# A helical minibinder against the response regulatory domain of ArcB

The minibinder covered a surface of the response regulatory domain of the *Escherichia coli* sensor protein ArcB where a helix exposed hydrophobic side chains among charged residues and neighbouring loops.

Target sequence: NVLLVEDIELNVIVARSVLEKLGNSVDVAMTGKAALEMFKPGEYDLVLLDIQLPDMTGLDISRELTKRYPREDLPPLVALTANVLKDKQEYLNAGMDDVLSKPLSVPALTAMIKKFW

Starting binder: SEERRRLAERYGRKGRRLLRLIIEVQREEMEDKGYSEERIREAAEEFRRAFRSGRFLEPIDYDELLEEVEELRRRLRRRRQ

Folding the sequences together gives this model.
Amino acid sequence: NVLLVEDIELNVIVARSVLEKLGNSVDVAMTGKAALEMFKPGEYDLVLLDIQLPDMTGLDISRELTKRYPREDLPPLVALTANVLKDKQEYLNAGMDDVLSKPLSVPALTAMIKKFW
Amino acid sequence: SEERRRLAERYGRKGRRLLRLIIEVQREEMEDKGYSEERIREAAEEFRRAFRSGRFLEPIDYDELLEEVEELRRRLRRRRQ
């Protein structure tokens, strides 16, 4: 089960199509507040965070989740970004486990899944 | 491999139609939400790069995705009225 955090419905449609093609179930949070309210330890195997949200950033979400829960209770937290090379170190410093380019693709998601499981 | 190539050729026109629709609808939604022109252009370029790379020729049902994006466009336009 995947928590997708993305505020643009067009982007959700595309990302969900990719995630479901690989057999994942997907819950969607359209704001950072919604994501933090929806997340519960043990319910998600992956959290995908678009960085730019209307109320906060994906980095803010990562920082808050790592503050609230011990790392062993968190699934991989993975950023979706337009520029992986530019942004990767900043995202890892904020507690994220990896970074993927937008839009999400089947090959990139497959490779990331193998990395964590 | 020949079967995959034939499928890629079949979906080329649909892929270009899909890309055009995605960019149009994404812009409409982002404008409604107050995003800057710079961010809207950046988002469109992300999809253009993905389509140029050929990744959207892999196993995604373009017909189903087209219908979902068209339905979103209809919803967005109803909200504007």
């Amino acid at each position: 089960n995947v928590l997708l955090v993305e505020d643009i419905e067009l982007n959700v449609i595309v990302a969900r199509s990719v995630l479901e093609k690989l057999g994942n179930s997907v819950d969607v949070a359209m704001t950072g507040k919604a994501a933090l309210e929806m997340f519960k330890p043990g319910e998600y195997d992956l959290v995908l965070l678009d960085i730019q949200l209307p109320d906060m950033t994906g980095l803010d979400i990562s920082r808050e989740l790592t503050k609230r829960y011990p790392r062993e209770d968190l699934p991989p937290l993975v950023a979706l970004t337009a520029n992986v090379l530019k942004d990767k170190q900043e995202y890892l410093n904020a507690g994220m486990d990896d970074v993927l380019s937008k839009p999400l693709s089947v090959p990139a998601l497959t490779a990331m899944i193998k990395k964590f499981w | 491999s020949e079967e995959r190539r034939r499928l890629a050729e079949r979906y080329g026109r649909k892929g270009r139609r899909l890309l055009r629709l995605i960019i149009e609808v994404q812009r409409e939604e982002m404008e409604d939400k107050g995003y800057s022109e710079e961010r809207i252009r950046e988002a469109a370029e992300e999809f253009r790069r993905a389509f140029r790379s050929g990744r959207f020729l892999e196993p995604i049902d373009y017909d189903e995705l087209l219908e979902e994006v068209e339905e979103l466009r209809r919803r967005l336009r109803r909200r504007r009225q």

In the starting design, all three binder helices converged on ArcB L10, next to the acidic D7 and E9. All structures and effects came from comparing computed models, and none was measured. Replacements always refer to the binder, and each mutant was built on the current lead and compared with it.

## The surroundings of ArcB L10

R49->D replaced a helix 2 arginine that only grazed ArcB A82. Predicted binding was essentially unchanged, and the starting design was retained. The aspartate found no steady partner, suggesting a peripheral position.

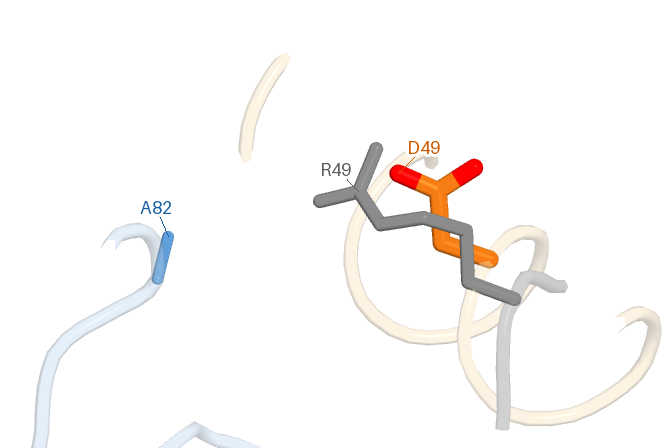
R49->D beside ArcB A82, with the old side chain gray, the new one orange and the target blue. Only one of the repeated predictions is pictured each time, with dashes for its possible hydrogen bonds; some don't hold up in repeat predictions, and the text doesn't count them.

In E29->D/F47->Y/E58->D, the original E29 hydrogen bonded to the backbone of ArcB E9 and L10, F47 lay against ArcB L10, V14 and P103, and E58 had no lasting contact. A predicted gain made this mutant the current lead. D29 kept the backbone bonds, Y47 added a hydrogen bond to ArcB N11, and D58 paired with ArcB K21. Binder K33 also acquired a salt bridge to ArcB E9. Any of the three replacements could have contributed.

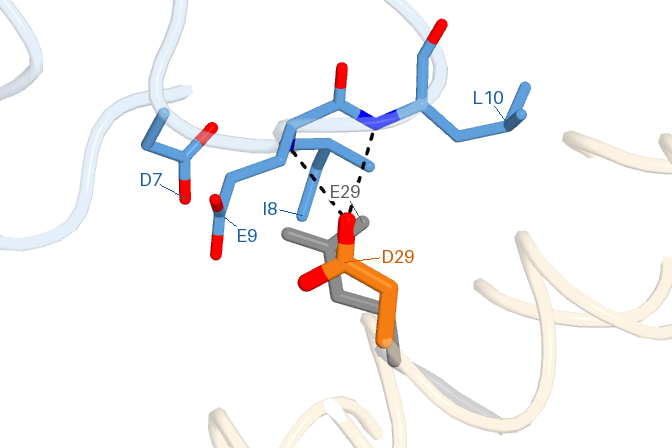
E29->D beside ArcB D7, I8, E9 and L10.

V69->L enlarged a helix 3 residue resting on ArcB L10. The predicted loss was large. Leucine also reached ArcB I13, but D29 lost its bond to the target's L10 backbone and K33 its salt bridge, suggesting that the extra bulk disturbed the fit of helix 1.

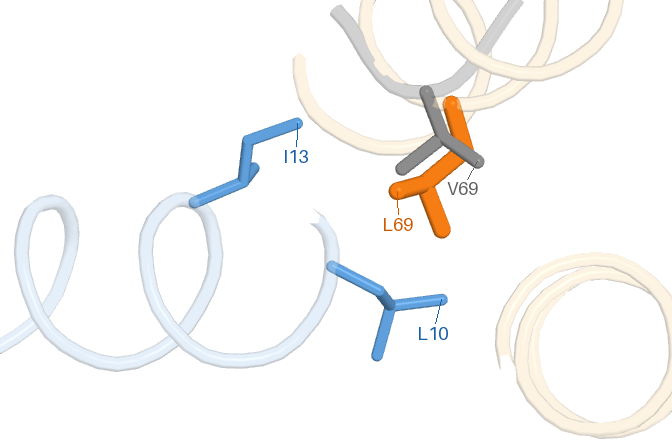
V69->L with ArcB L10 and I13.

L72->Y altered the leucine covering ArcB E9, L10 and I13. This mutant was expected to be a weaker binder. Tyrosine touched the same residues, but hydrogen bonds from Q26 to ArcB N11 and from D29 to ArcB E9 disappeared, perhaps because a flat ring fitted less well.

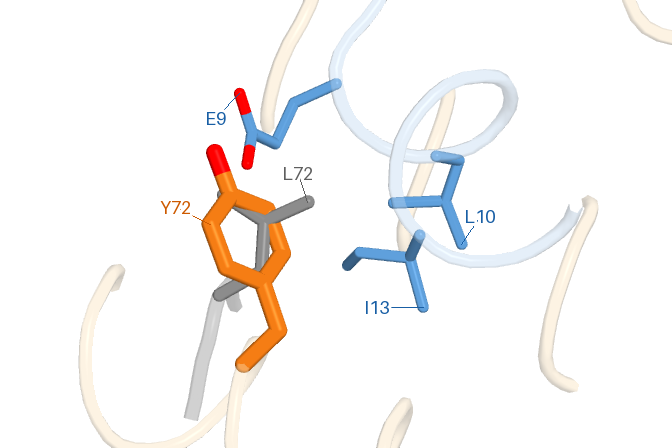
L72->Y with ArcB E9, L10 and I13.

E46->I/L57->I/V69->F changed a glutamate that touched ArcB A82 and paired with its K102, a leucine on ArcB V14, and the valine on ArcB L10. A predicted loss followed. I46 traded the salt bridge for packing, I57 lost contact, and F69 spread onto ArcB I13 and V14. Crowding at position 69 was again plausible, though not isolated.

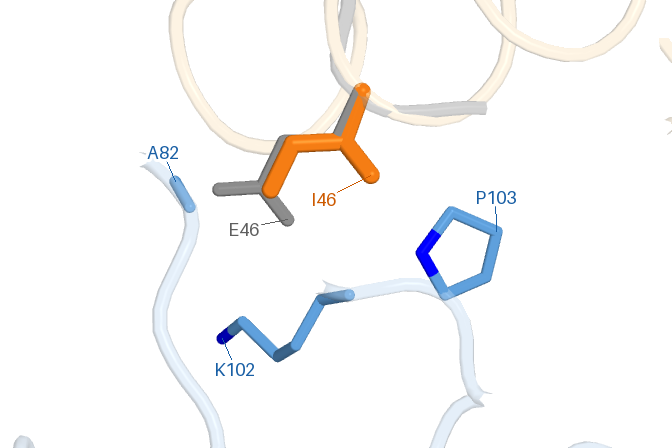
E46->I near ArcB A82, K102 and P103.

## Charged borders and the hydrophobic centre

K33->Y replaced the lysine that lay against ArcB D7 and paired with ArcB E9. The mutant was expected to be a much weaker binder. Tyrosine bonded to the target's D7 backbone and touched its I8, but removed a positive charge that probably suited this acidic patch.

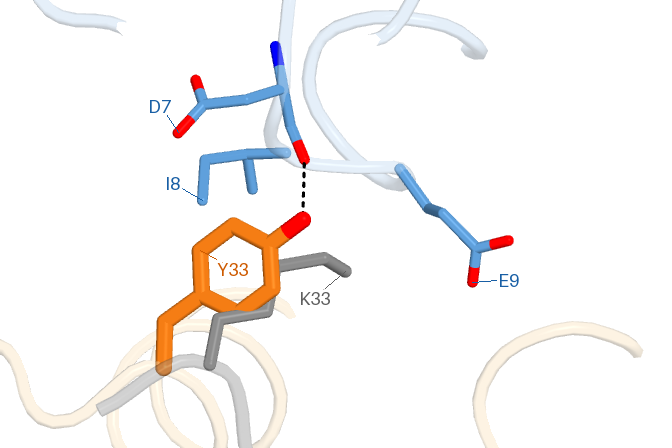
K33->Y beside ArcB D7, I8 and E9.

D61->T exchanged a loop aspartate salt-bridged to ArcB K21. It brought a predicted loss. Threonine still touched that lysine, so the missing charge was the likely cause.

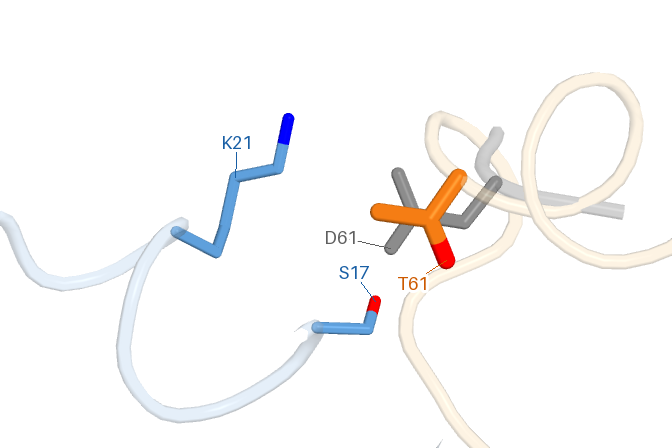
D61->T near ArcB S17 and K21.

L72->W/L76->V/R79->Y involved three helix 3 residues facing ArcB E9: L72 packed against it, L76 brushed it and R79 formed a salt bridge. The result was a large predicted loss. W72 kept the leucine's partners, whereas V76 and Y79 had none. Both the bulky ring and the lost charge may have mattered.

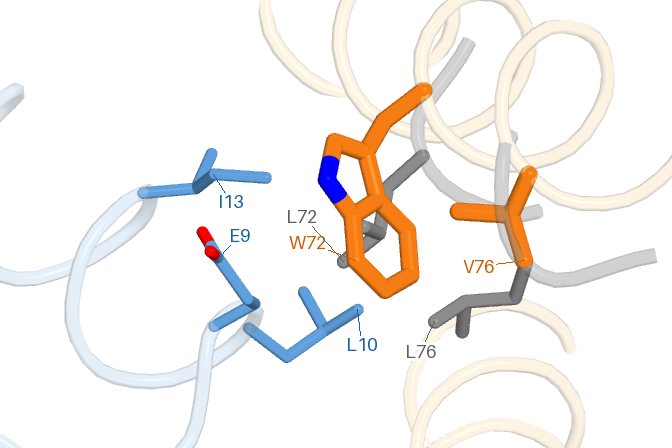
L72->W/L76->V with ArcB E9, L10 and I13.

Y47->W/I60->Q/L65->S changed the tyrosine bonded to ArcB N11, along with I60, near ArcB K21, and L65, near ArcB I13 and S17. Weaker binding was predicted. W47 retained ArcB V14 and P103 but lost L10 and N11, and neither Q60 nor S65 made steady contact. Tryptophan possibly fitted poorly, although the other replacements also removed hydrophobic side chains.

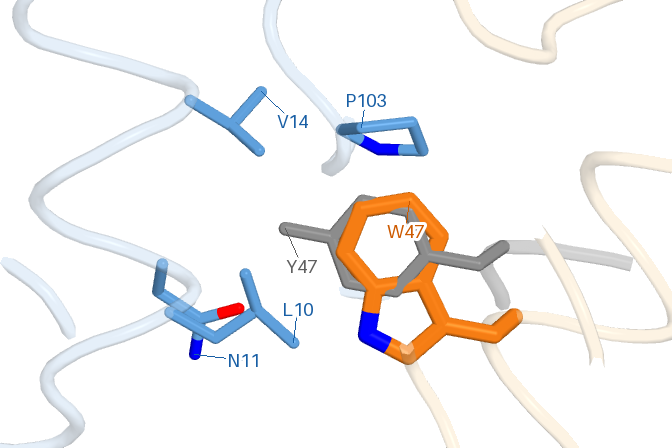
Y47->W among ArcB L10, N11, V14 and P103.

## The acidic patch at ArcB D7 and E9

Y35->R replaced a loop tyrosine that hydrogen bonded to ArcB D7 and leaned on ArcB I8. Predicted binding stayed level, and the replacement was not kept. Arginine preserved the packing, formed a salt bridge to ArcB D7 and bonded to the target's Q52 backbone, apparently an even trade.

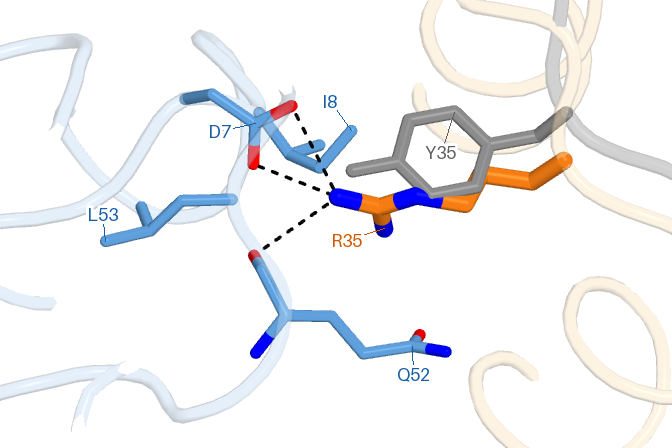
Y35->R with ArcB D7, I8, Q52 and L53.

In D29->E/S53->L/P59->E, only D29 had steady contacts, including bonds to the backbone of ArcB E9 and L10. The models indicated a probable loss. E29 kept those bonds, L53 remained unengaged, and the E59 backbone bonded to ArcB K21. Binder K33 lost its salt bridge, perhaps disturbed by the longer acid nearby.

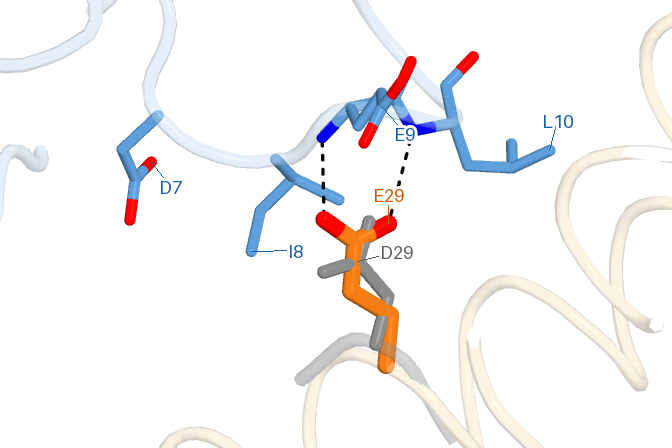
D29->E beside ArcB D7, I8, E9 and L10.

R75->K altered a helix 3 arginine paired with ArcB E9. No appreciable change was predicted, so the current lead stood. Lysine made the same salt bridge, suggesting that the two were interchangeable here.

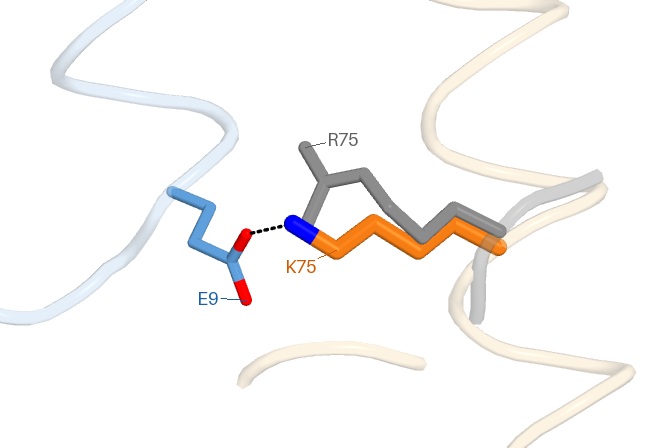
R75->K facing ArcB E9.

D29->E/Y47->F/L72->H restored two starting residues, at positions bonded to the target backbone and to ArcB N11, and replaced the leucine over ArcB E9, L10 and I13. The combination gave a predicted loss. E29 and H72 kept their predecessors' partners, but F47 lacked the hydrogen-bonding hydroxyl and K33 again lost its salt bridge. Either missing interaction could have contributed.

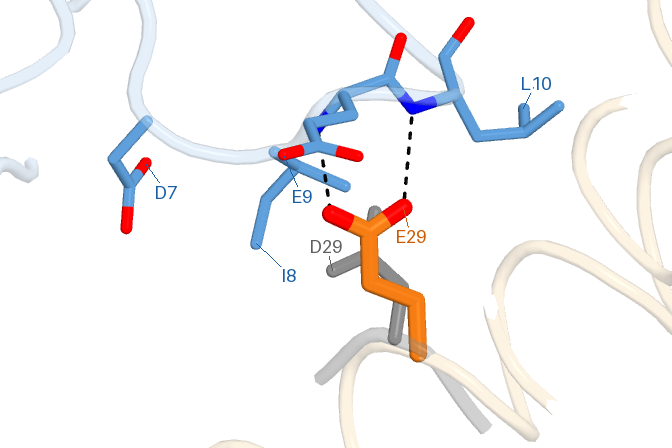
D29->E with ArcB D7, I8, E9 and L10.

## The binder's second loop and the flanking helices

P59->G replaced a loop proline with no stable target contact. This mutant was expected to be a stronger binder and became the current lead. The G59 backbone bonded to ArcB K21, F56 settled against ArcB V14, P103 and L104, and D58 gave up its salt bridge. Glycine's flexibility presumably let the loop adopt a more favourable shape.

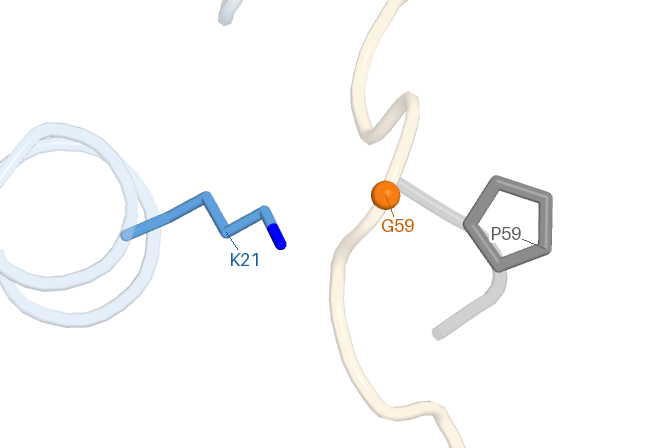
P59->G near ArcB K21, with the old binder laid onto the new pose.

Q26->R/D29->E/F56->L changed the glutamine contacting ArcB L10 and N11, the backbone-binding aspartate, and the newly seated phenylalanine. A loss was predicted. R26 kept its hydrogen bond to ArcB N11 but approached the positive ArcB K102, and L56 retained only ArcB P103. E29 held its bonds while K33 lost its salt bridge. Poorer electrostatics offered one explanation.

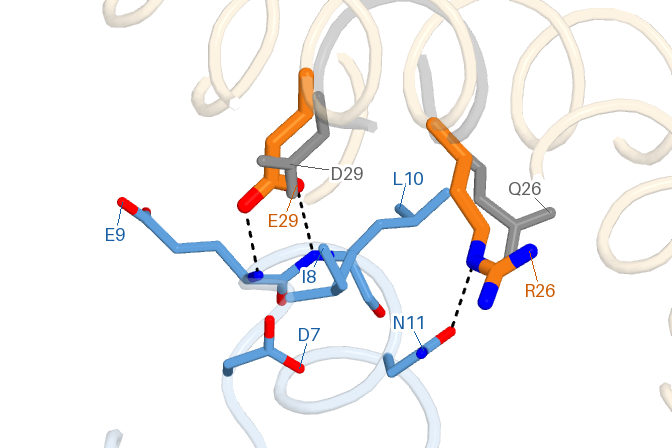
Q26->R/D29->E beside ArcB D7 through N11.

L57->I altered a leucine in marginal contact with ArcB V14, V18 and V106. The mutant was expected to be a weaker binder. Isoleucine made no steady contact, and neighbouring F56 lost packing. Branching closer to the backbone may have strained the loop.

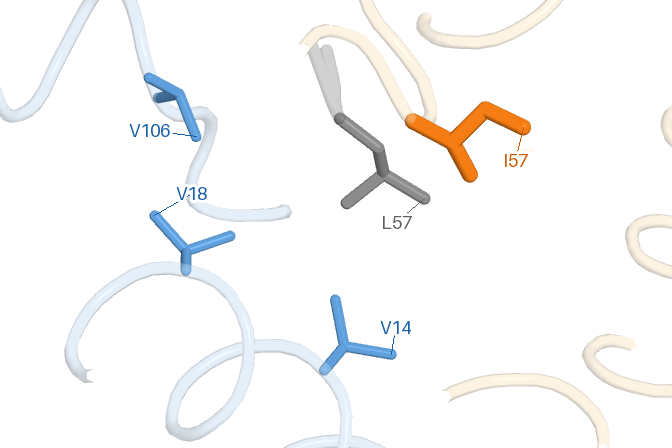
L57->I near ArcB V14, V18 and V106.

F56->L alone replaced the ring that lay on ArcB V14 and P103 through S105, at a residue backbone-bonded to ArcB V106. A slight predicted gain made it the current lead. Leucine merely skimmed ArcB P103, while D58 reached ArcB P107 and L65 met ArcB V14. These contacts did not readily explain the gain, but the result implicated Q26->R, D29->E or both in the earlier combined loss.

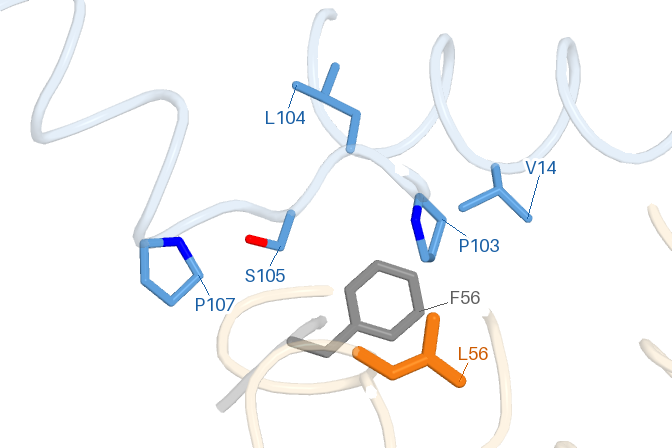
F56->L with ArcB V14, P103, L104, S105 and P107.

R39->E/E68->R/R75->E reversed the charges of residues contacting ArcB Q52, I13 and E9, respectively. The mutant was expected to be a slightly stronger binder and was kept. E39 hydrogen bonded to ArcB Q52, R68 added a salt bridge to ArcB E20, and E75 lost contact. The new polar interactions may together have outweighed the lost salt bridge.

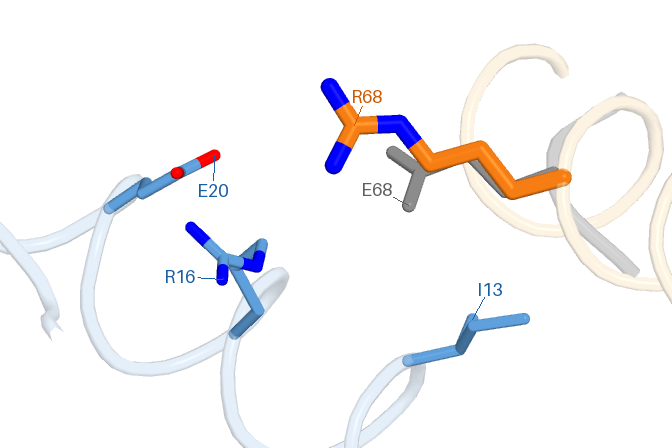
E68->R with ArcB I13, R16 and E20.

## The interface as a whole

The best design carried E29->D/R39->E/F47->Y/F56->L/E58->D/P59->G/E68->R/R75->E. It showed a large predicted gain over the start, and its interface was modelled with confidence.

Final binder: SEERRRLAERYGRKGRRLLRLIIEVQREDMEDKGYSEEEIREAAEEYRRAFRSGRLLDGIDYDELLERVEELRRELRRRRQ

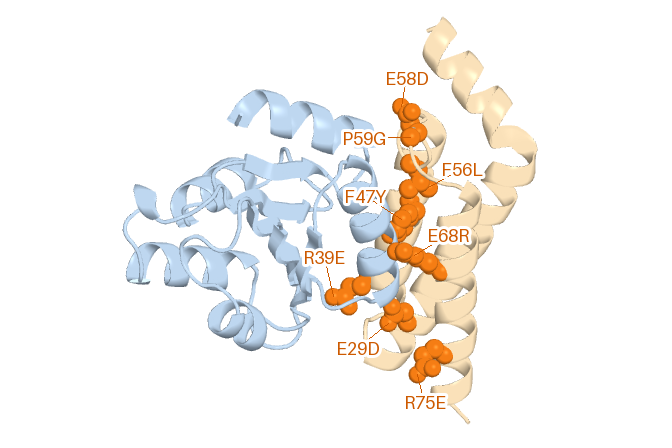
The final complex, with ArcB pale blue, the binder pale orange and side chains differing from the start as orange spheres.

The predictions favoured a snug hydrophobic enclosure of ArcB L10 by binder I22, V25, Y47, V69 and L72, with Q26 and Y47 hydrogen bonding to ArcB N11. At the acidic patch they favoured a short aspartate at position 29 against the target backbone and a positive K33 paired with ArcB E9, although support for D29 and Y47 came only from combined replacements. Position 35 accepted tyrosine or arginine, and the salt bridge from position 75 appeared dispensable while R79 held ArcB E9. In the second loop, the models preferred L57, a flexible G59 and an acidic D61.

The changes to avoid, by these predictions, were larger residues at position 69, aromatic rings at 72 and removal of the charge at 33 or 61. Around ArcB L10, added bulk tended to cost existing hydrogen bonds, so preserving the fit appeared more useful than touching more of the target.